The starting design is an antibody Fv directed at a DUF6318 family protein from Micrococcaceae, possibly a single domain of it.

Target: MPASAEGPAKNIPVPEMPPAAAANDDVGAARFLEHYFDLMNYTLETYDTKPIERITSRSCLPCGQGFVDPIRFNKQEGNWQVGGKNHVRVTGVNLKETDEALVSFTLEVDAQKIYSAPNKVLESSPAIPAGIHGVAVLKRDSENPPWKLNDINMKVGD

Starting design: VH: EVQLLESGGGLVQPGGSLRLSCAASGFTIRGHDMSWVRQAPGKGLEWVSTISRFSDRTYDAESVKGRFTISRDNSKNTLYLQMNSLRAEDTAVYYCAKSNITYVGFRLSYVIDPWGQGTLVTVSS VL: QSALTQPRSVSGSPGQSVTISCTGTRSDLGYNMFVSWYQQHPGKAPKVIIYDDSKRPSGVPDRFSGSKSGNTASLTISGLQAEDEADYYCSALASSELLFGGGTKVTVL

The predicted pose of the binder on its target:
């Protein structure tokens, strides 16, 4: 049951990582980033940060401080979100030697509202239908070969 | 009045250890990112370490990684820095600070405010 | 090492304007950060005077202004006063590190 003005989401299945996202190549890196944003959308709808934390490097300060911890705070306060879905499109992959990939992408974001109680809007943000560009830095741990997000940077406009 | 008060500085020999404390008053450190920033005599500011608001992530400058450990005790409203394997180049005034990091739009924002008054660490034979 | 470059010093007479530049290293990850500015008088802790490129905290005089264009942030002090004589540091978050510029001494002539 999706989130609504009346209450938070219930019984939302965790997106499963496609097997192709584990490959150490440009397709694997692209599929990983797509999956990462599927988990981001899950996290925004449910405020369950545990699945996305498993594929996020502990060294990613933008990840931890920029979105994981704000979501944990909102959950602690009893808030929930409606909307804000991310629509990612991978635009390029640059494989570095060994265990690093740079993945370029564009992003569109739906309008969103954060509720503190049924029908009580705490915060509202308009959609961003174009103009978000980003680069994600993916790394592999040799003992845990799936990719993890190590750094991310986004901007609006050129 | 919001204040941060550092203590635990002093003279120590190379290879030694010190533990710095920072007592907060006028606000609770629970729910805030907290940092240590240092300044060698006559030099500029250098970030040392940050601990996340939920205390489960820490970030260290490369120059101190593996030697310094930031920690906190929210029940005592106190931030700590355990400094091991000290070197002469660690000589500095060490400032405690609140350093919340958030997104504003799609850009990372942080403000380092307030700052403590600092405690001097001297590493000398 | 600082990835943020500032001039070592600037000077001006009372009532004039001075501008301090802060230039970062260009990279795929370098342009999406806010810059903050800190003032430090001798023997004192630093104090934030500008955040999010151009915003002033309460209590900071409006003669302090900040801007950012491309890879360069600027702090301008208009109507320079004696108490503005201090060291000034820019700061930004990049590559999961909190960076400071090398600092600029402002001298009031």
């Amino acid at each position: 049951m999706p989130a609504s003005a009346e209450g938070p989401a219930k019984n939302i299945p965790v997106p499963e990582m496609p097997p192709a996202a584990a490959a150490n190549d440009d397709v694997g890196a692209a599929r990983f980033l797509e999956h990462y944003f599927d988990l981001m959308n899950y996290t925004l709808e449910t405020y369950d940060t545990k699945p996305i934390e498993r594929i996020t490097s502990r060294s990613c300060l933008p990840c931890g401080q920029g979105f994981v911890d704000p979501i944990r705070f909102n959950k602690q306060e009893g808030n929930w979100q409606v909307g804000g879905k991310n629509h990612v499109r991978v635009t390029g992959v640059n494989l570095k030697e060994t265990d690093e990939a740079l993945v370029s992408f564009t992003l569109e974001v739906d309008a969103q509202k954060i509720y503190s109680a049924p029908n009580k809007v705490l915060e509202s943000s308009p959609a961003i239908p174009a103009g978000i560009h980003g680069v994600a830095v993916l790394k592999r741990d040799s003992e845990n070969p799936p990719w993890k997000l190590n750094d991310i940077n986004m901007k609006v406009g050129d | 009045e919001v204040q941060l008060l550092e203590s635990g500085g002093g003279l120590v020999q190379p290879g030694g250890s010190l533990r710095l404390s920072c007592a907060a008053s006028g606000f609770t450190i629970r729910g805030h990112d907290m940092s240590w920033v240092r300044q060698a005599p006559g030099k500029g500011l250098e970030w040392v370490s940050t601990i996340s608001r939920f205390s489960d992530r820490t970030y260290d400058a490369e120059s101190v990684k593996g030697r310094f450990t930031i920690s906190r005790d929210n029940s005592k409203n106190t931030l700590y820095l355990q400094m091991n394997s000290l070197r002469a180049e660690d000589t500095a005034v060490y400032y405690c600070a609140k350093s919340n990091i958030t997104y504003v739009g799609f850009r990372l924002s942080y403000v380092i405010d307030p700052w403590g008054q600092g405690t001097l660490v001297t590493v000398s034979s | 090492q600082s990835a943020l470059t500032q001039p070592r010093s600037v000077s001006g007479s009372p009532g004039q304007s001075v501008t301090i530049s802060c230039t970062g290293t260009r990279s795929d990850l370098g342009y999406n950060m806010f810059v903050s500015w800190y003032q430090q008088h001798p023997g004192k802790a630093p104090k934030v005077i500008i955040y999010d490129d151009s915003k002033r905290p309460s209590g900071v005089p409006d003669r302090f202004s900040g801007s950012k264009s491309g890879n360069t942030a600027s702090l301008t002090i208009s109507g320079l006063q004696a108490e503005d004589e201090a060291d000034y540091y820019c700061s930004a978050l990049a590559s999961s590190e909190l960076l400071f510029g090398g600092g600029t001494k402002v001298t009031v002539l």

Numbering is sequential along each chain. Binder residues carry HC (heavy chain) or LC (light chain), and unlabelled residues belong to the target. Every structure here is predicted, and each effect comes from comparing modelled interfaces rather than from measurement.

CDR-H2 lies along the target's helices: HC F54 rests on D69, R72 and F73, HC D56 pairs with R72, HC R57 pairs with E53, and HC Y59 hydrogen-bonds to Q65. CDR-H3 covers L61, P62 and G66, and extends HC F106 toward V109, I128, I132 and M154. The light chain meets the strand around N153 and the surface around L61. Each candidate is built on the best design so far, called the reference, and compared with it.

The bottom line on HC S52G is improved predicted binding. Serine and glycine both only graze Q65 and D69, but HC D33 now packs on Q65 and LC L98 on L61. Removing the side chain may let the neighbouring loops settle closer. This candidate becomes the reference.

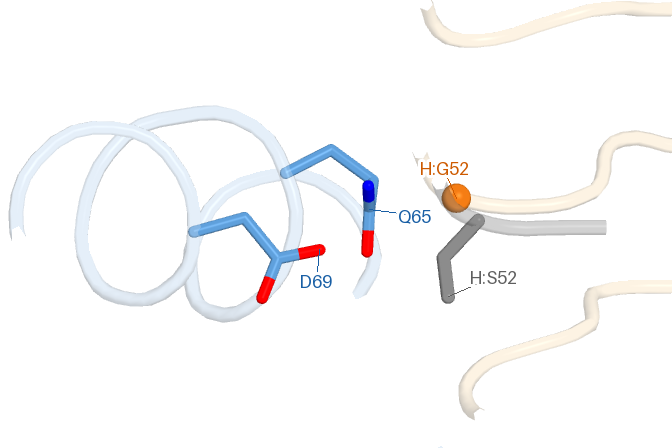
HC S52G near Q65 and D69, with the old side chain in gray, the new one in orange and target residues in blue. These views use one predicted model apiece and draw its polar contacts as dashes; a bond that most other predictions lack is treated as absent in the text.

The outcome of HC G105P/LC N32Y is a computed gain in binding. HC G105 has no consistent contact, whereas proline lies against V109. LC N32 leans on K155, while the broader tyrosine spreads over H133, G134, V135 and N153. Proline may steady its loop and the ring may cover more strand surface, but their contributions cannot be separated. Both are carried forward.

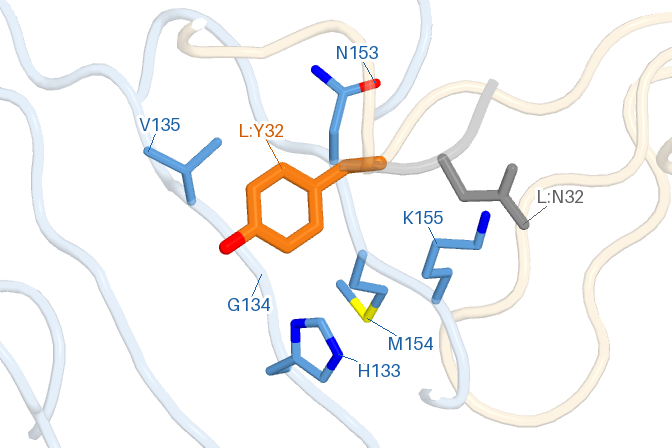
LC N32Y beside H133, G134, V135 and N153 to K155.

The complex bearing LC D28K is likely no tighter or looser than with the reference. Lysine keeps the contact with L102 and adds a salt bridge to E100. However, LC D53 loses its bridge to K155 and LC Y31 its hydrogen bond to D158, which may cancel the gain. The reference stands.

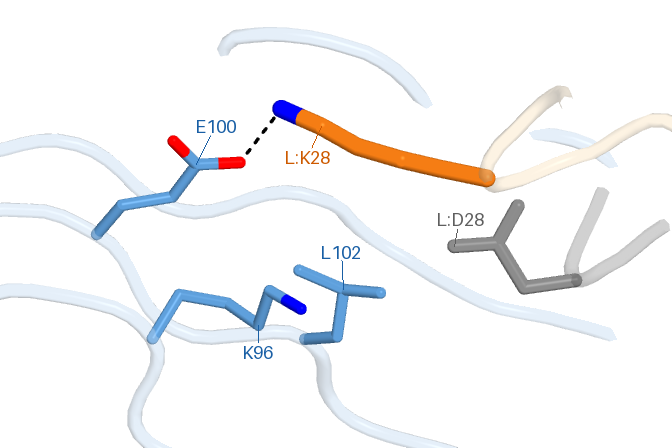
LC D28K with K96, E100 and L102.

On the matter of HC R57K/LC S95F, modelled binding is unaffected. HC R57 bridges both E53 and D69, and lysine retains the D69 bridge. LC S95 gives up a backbone hydrogen bond to D151 as phenylalanine packs on V135, V137 and D151 to N153. Lysine seems a workable substitute, although the new ring could be masking a cost. Neither is kept.

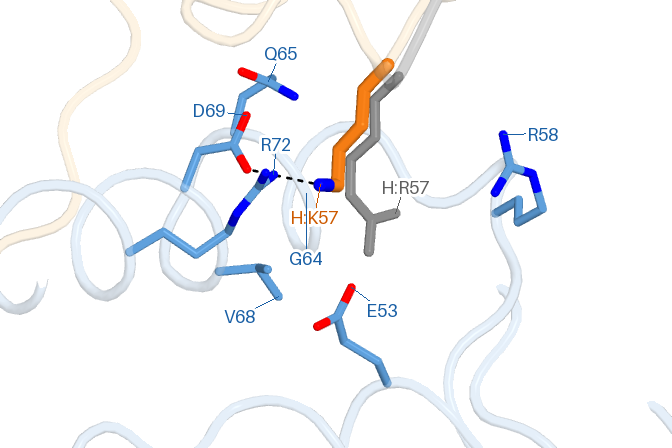
HC R57K among E53, R58, G64, D69 and R72.

Predicted binding after HC R57S is much weaker. Arginine reaches E53 and D69 and lies against R58 and G64; with serine, the model cannot place the binder reliably. A short, neutral side chain cannot form those salt bridges, which suggests that they anchor CDR-H2. Arginine stays.

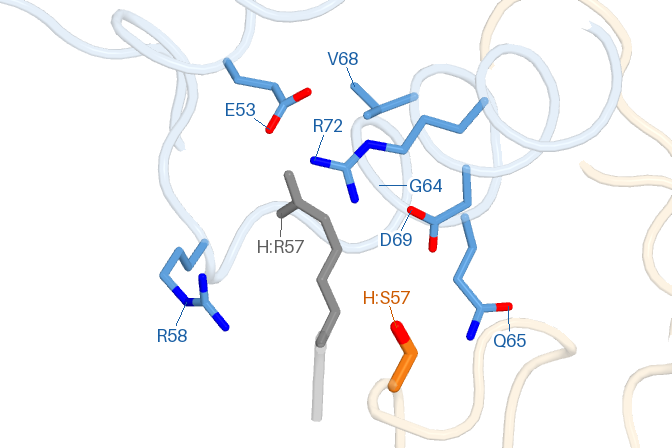
HC R57S with E53, R58, G64, D69 and R72.

Computed affinity following HC F106I turns out essentially unchanged. In this comparison phenylalanine touches F37, M40, F67 and M154, while isoleucine touches L107, V109, I132 and M154. One hydrophobic arrangement replaces another, so the aromatic ring appears dispensable. The mutation is set aside.

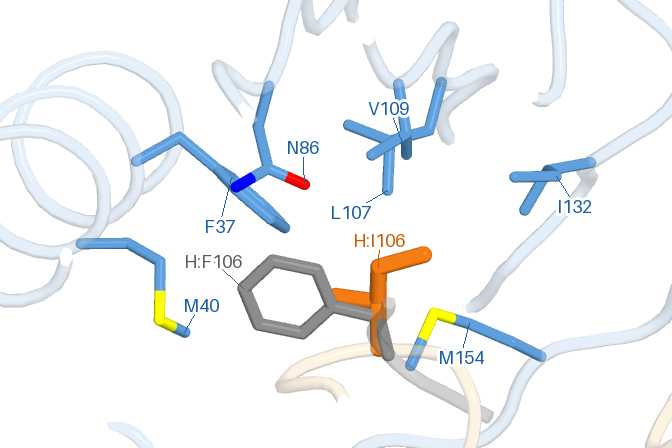
HC F106I among F37, M40, L107, V109, I132 and M154.

The bottom line on HC D56Q/LC S95R is far poorer predicted binding. HC D56 has a salt bridge to R72 and a backbone hydrogen bond to R58, and glutamine holds neither. LC R95 only brushes D151, where serine made a backbone hydrogen bond. HC R53 and HC F54 also lose packing on the helix. The missing negative charge is a plausible cause, though either mutation could be responsible, and both are dropped.

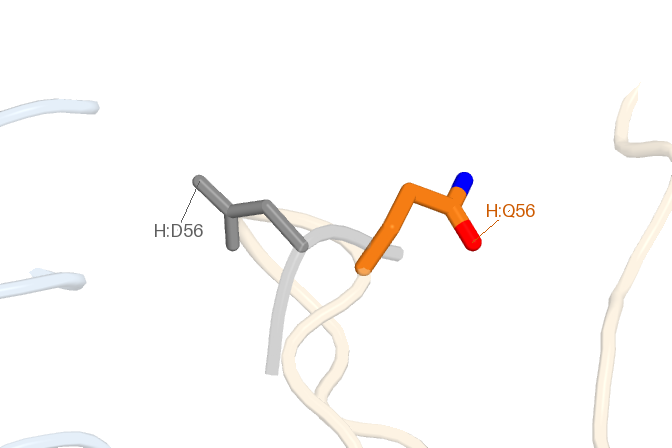
HC D56Q, with the old binder laid onto the new pose and no target residue close enough to draw.

The outcome of HC R53E is no real change in modelled binding. Arginine packs on D69 and P70 without forming a salt bridge, and glutamate rests on F73 instead. Since reversing the charge matters so little, this position probably contributes little electrostatically. The reference is retained.

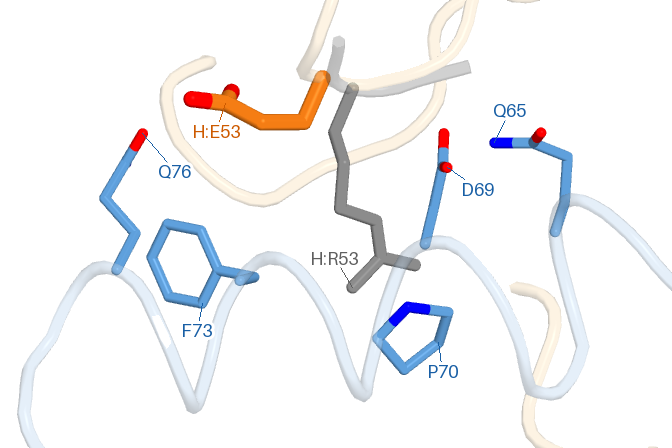
HC R53E near D69, P70 and F73.

With HC R53M/LC Y32N, the complex is likely about as tight as with the reference. Methionine keeps the contact with D69 and exchanges P70 for F73. Asparagine abandons the tyrosine's strand contacts and scarcely reaches M154, while LC S96 gains a hydrogen bond to D151. The contacts do not readily explain why losing the ring costs nothing apparent. Neither mutation is adopted.

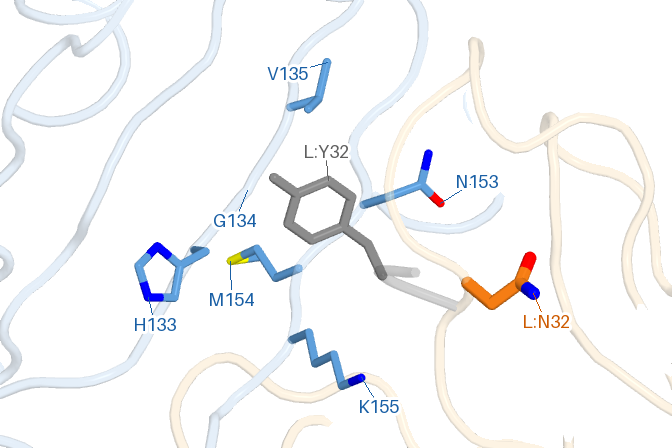
LC Y32N beside H133 to V135 and N153 to K155.

As for HC L108I/LC M33R, predicted binding improves. Isoleucine sits on P62 just as leucine does. LC M33 hardly meets N153, whereas arginine forms a salt bridge with D151, and LC S95 gains a backbone hydrogen bond with L61. The new charge pair is the more obvious explanation, but it is not tested alone. Both mutations enter the reference.

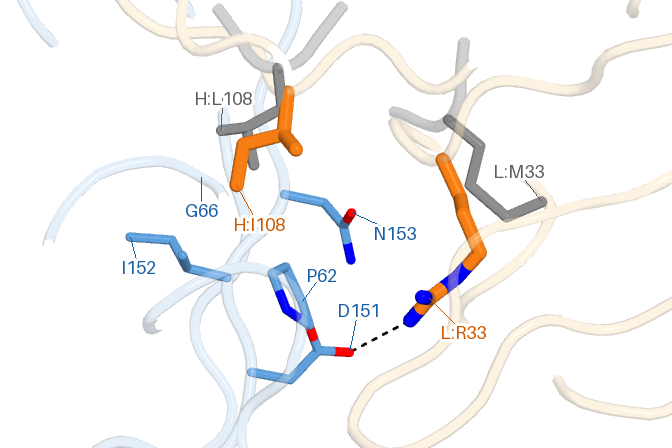
HC L108I and LC M33R with P62, G66 and D151 to N153.

Binding after LC Y32N/LC A94I is computed to be weaker. Tyrosine now spans H133 to V135 and N153 to K155, and asparagine retains only K155. LC A94 skims L61 and P62, but isoleucine finds no lasting contact, and LC S95 loses its backbone bond with L61. Because LC Y32N was tolerated in the earlier pairing, the loss may reflect a disturbed CDR-L3 or a greater reliance on tyrosine in this reference. Both are discarded.

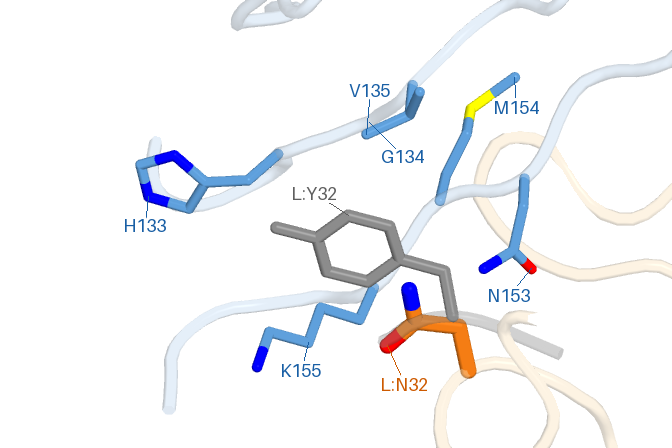
LC Y32N against the strand residues H133 to V135 and N153 to K155.

Predicted affinity following HC R30N/HC R57S turns out far lower. HC R30 packs on F73 and pairs with E77, and asparagine does neither. HC S57 manages a hydrogen bond to D69 in place of the salt bridges, while HC D56 and HC Y59 lose their hydrogen bonds to R58 and Q65. HC R57S is already very damaging alone, so this says little about HC R30. Both arginines remain.

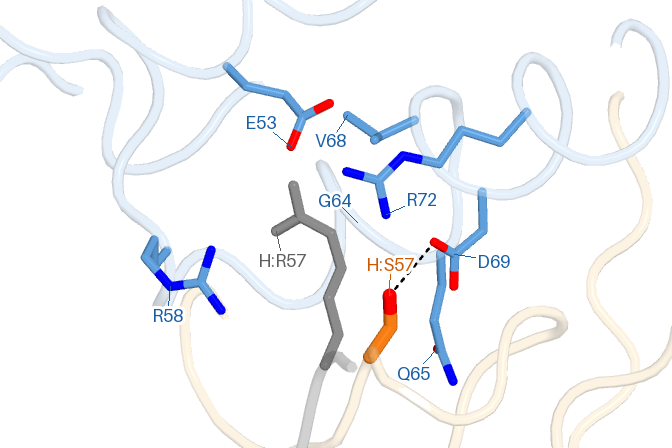
HC R57S in the vicinity of E53, R58, Q65 and D69.

The bottom line on HC R53K/HC I101N is poorer modelled binding. Lysine keeps D69 and F73 but lets go of P70. Asparagine touches Q65 as isoleucine does, yet HC Y59 loses its hydrogen bond there and LC L98 leaves L61. Given the tolerance of HC position 53, the polar replacement at HC position 101 is the likelier cause. The pair is not taken forward.

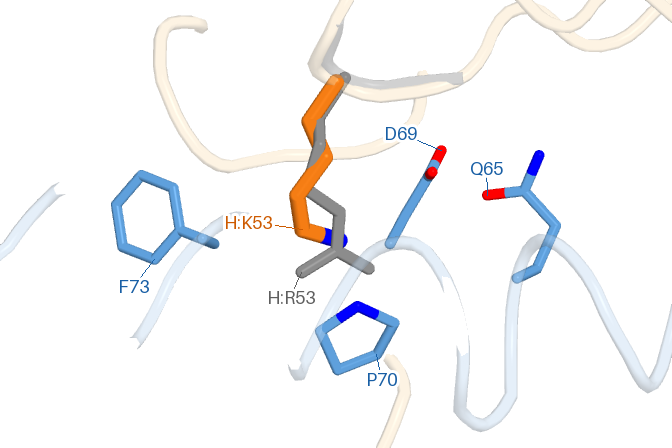
HC R53K with Q65, D69, P70 and F73.

The outcome of HC F54L/LC R33K is no appreciable change in predicted binding. Leucine preserves the packing on R72 and F73, though not on D69. Lysine preserves the salt bridge to D151 and also touches N153. Each substitution keeps the essential chemistry, hydrophobic in one case and positive in the other, which may be enough. The reference is unchanged.

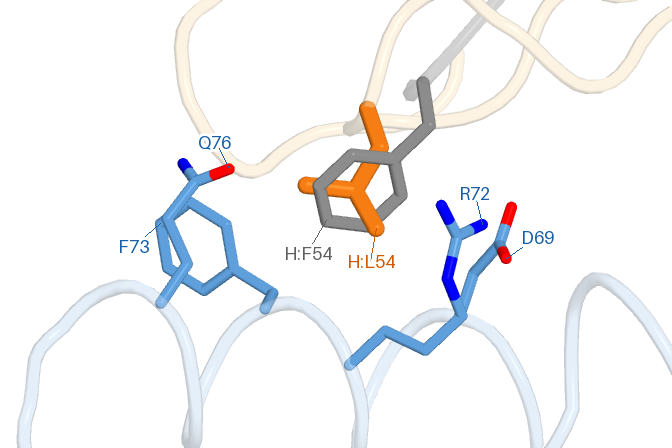
HC F54L against D69, R72, F73 and Q76.

The complex bearing HC G52S/HC R57Q is likely much looser than with the reference. Glycine's light touch on Q65 and D69 and arginine's salt bridges give way to a binder with no dependable placement. Restoring serine undoes an earlier gain, but the starting design docks with that serine, pointing to the lost charge at HC position 57 as the larger problem. Neither is retained.

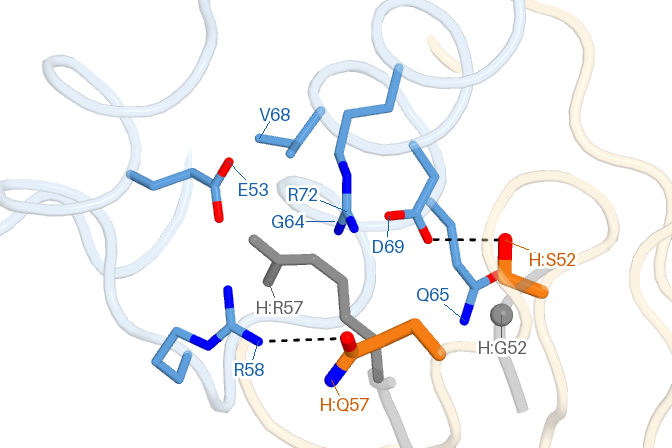
HC R57Q and HC G52S with E53, R58, Q65, D69 and R72.

On the matter of HC R53P/HC F106G, computed binding improves. Proline keeps the contact with D69 and gives up P70 and F73. Glycine surrenders the ring's packing on V109 and I132, but its backbone hydrogen-bonds to the backbone of K155 and V156. HC I101 also gains contact with L61, and HC I108 with I152. Removing bulk may let CDR-H3 lie directly along the strand, although proline could contribute by shaping CDR-H2. Both are carried forward.

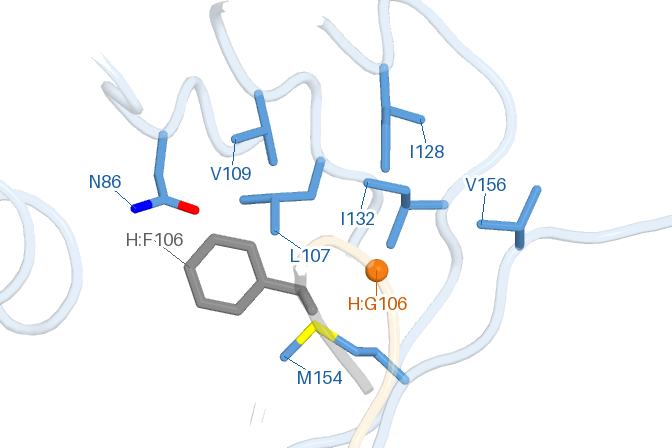
HC F106G near V109, I128, I132, M154 and V156.

The best design overall therefore carries HC S52G/R53P/G105P/F106G/L108I and LC N32Y/M33R. It is predicted to bind far better than the start, with a confidently modelled interface.

Final design: VH: EVQLLESGGGLVQPGGSLRLSCAASGFTIRGHDMSWVRQAPGKGLEWVSTIGPFSDRTYDAESVKGRFTISRDNSKNTLYLQMNSLRAEDTAVYYCAKSNITYVPGRISYVIDPWGQGTLVTVSS VL: QSALTQPRSVSGSPGQSVTISCTGTRSDLGYYRFVSWYQQHPGKAPKVIIYDDSKRPSGVPDRFSGSKSGNTASLTISGLQAEDEADYYCSALASSELLFGGGTKVTVL

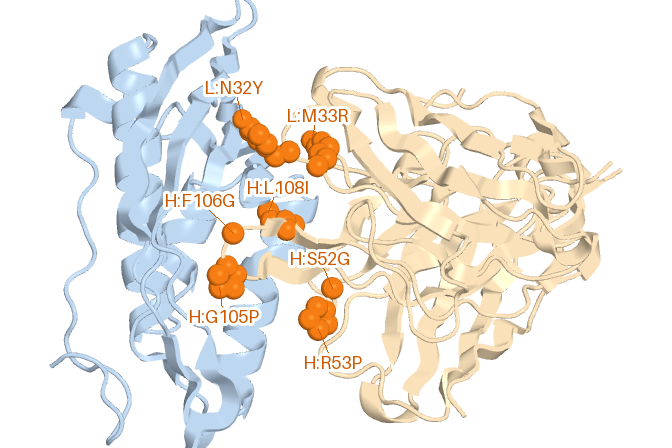
The whole final complex, with the target in pale blue, the binder in pale orange and the side chains that differ from the start as orange spheres.

Against this target, the predictions most clearly favor a long, positive side chain at HC position 57, facing E53 and D69. They also support keeping aspartate at HC position 56 opposite R72, a hydrophobic residue at HC position 54 over F73, and HC Y59 and HC I101 around L61 and Q65. Glycine is preferred at HC position 52, while HC position 53 accepts varied chemistry.

On the strands, the favored designs place arginine or lysine at LC position 33 for D151 and tyrosine at LC position 32 across H133 to V135 and N153 to K155. Proline and glycine at HC positions 105 and 106 accompany backbone pairing with K155 and V156. These preferences rest on paired mutations and are less certain.

Above all, the predictions argue against serine or glutamine at HC position 57. More tentatively, they discourage neutralizing HC D56, making HC I101 polar or enlarging LC A94. A new salt bridge or extra packing is not expected to help if it costs contacts elsewhere.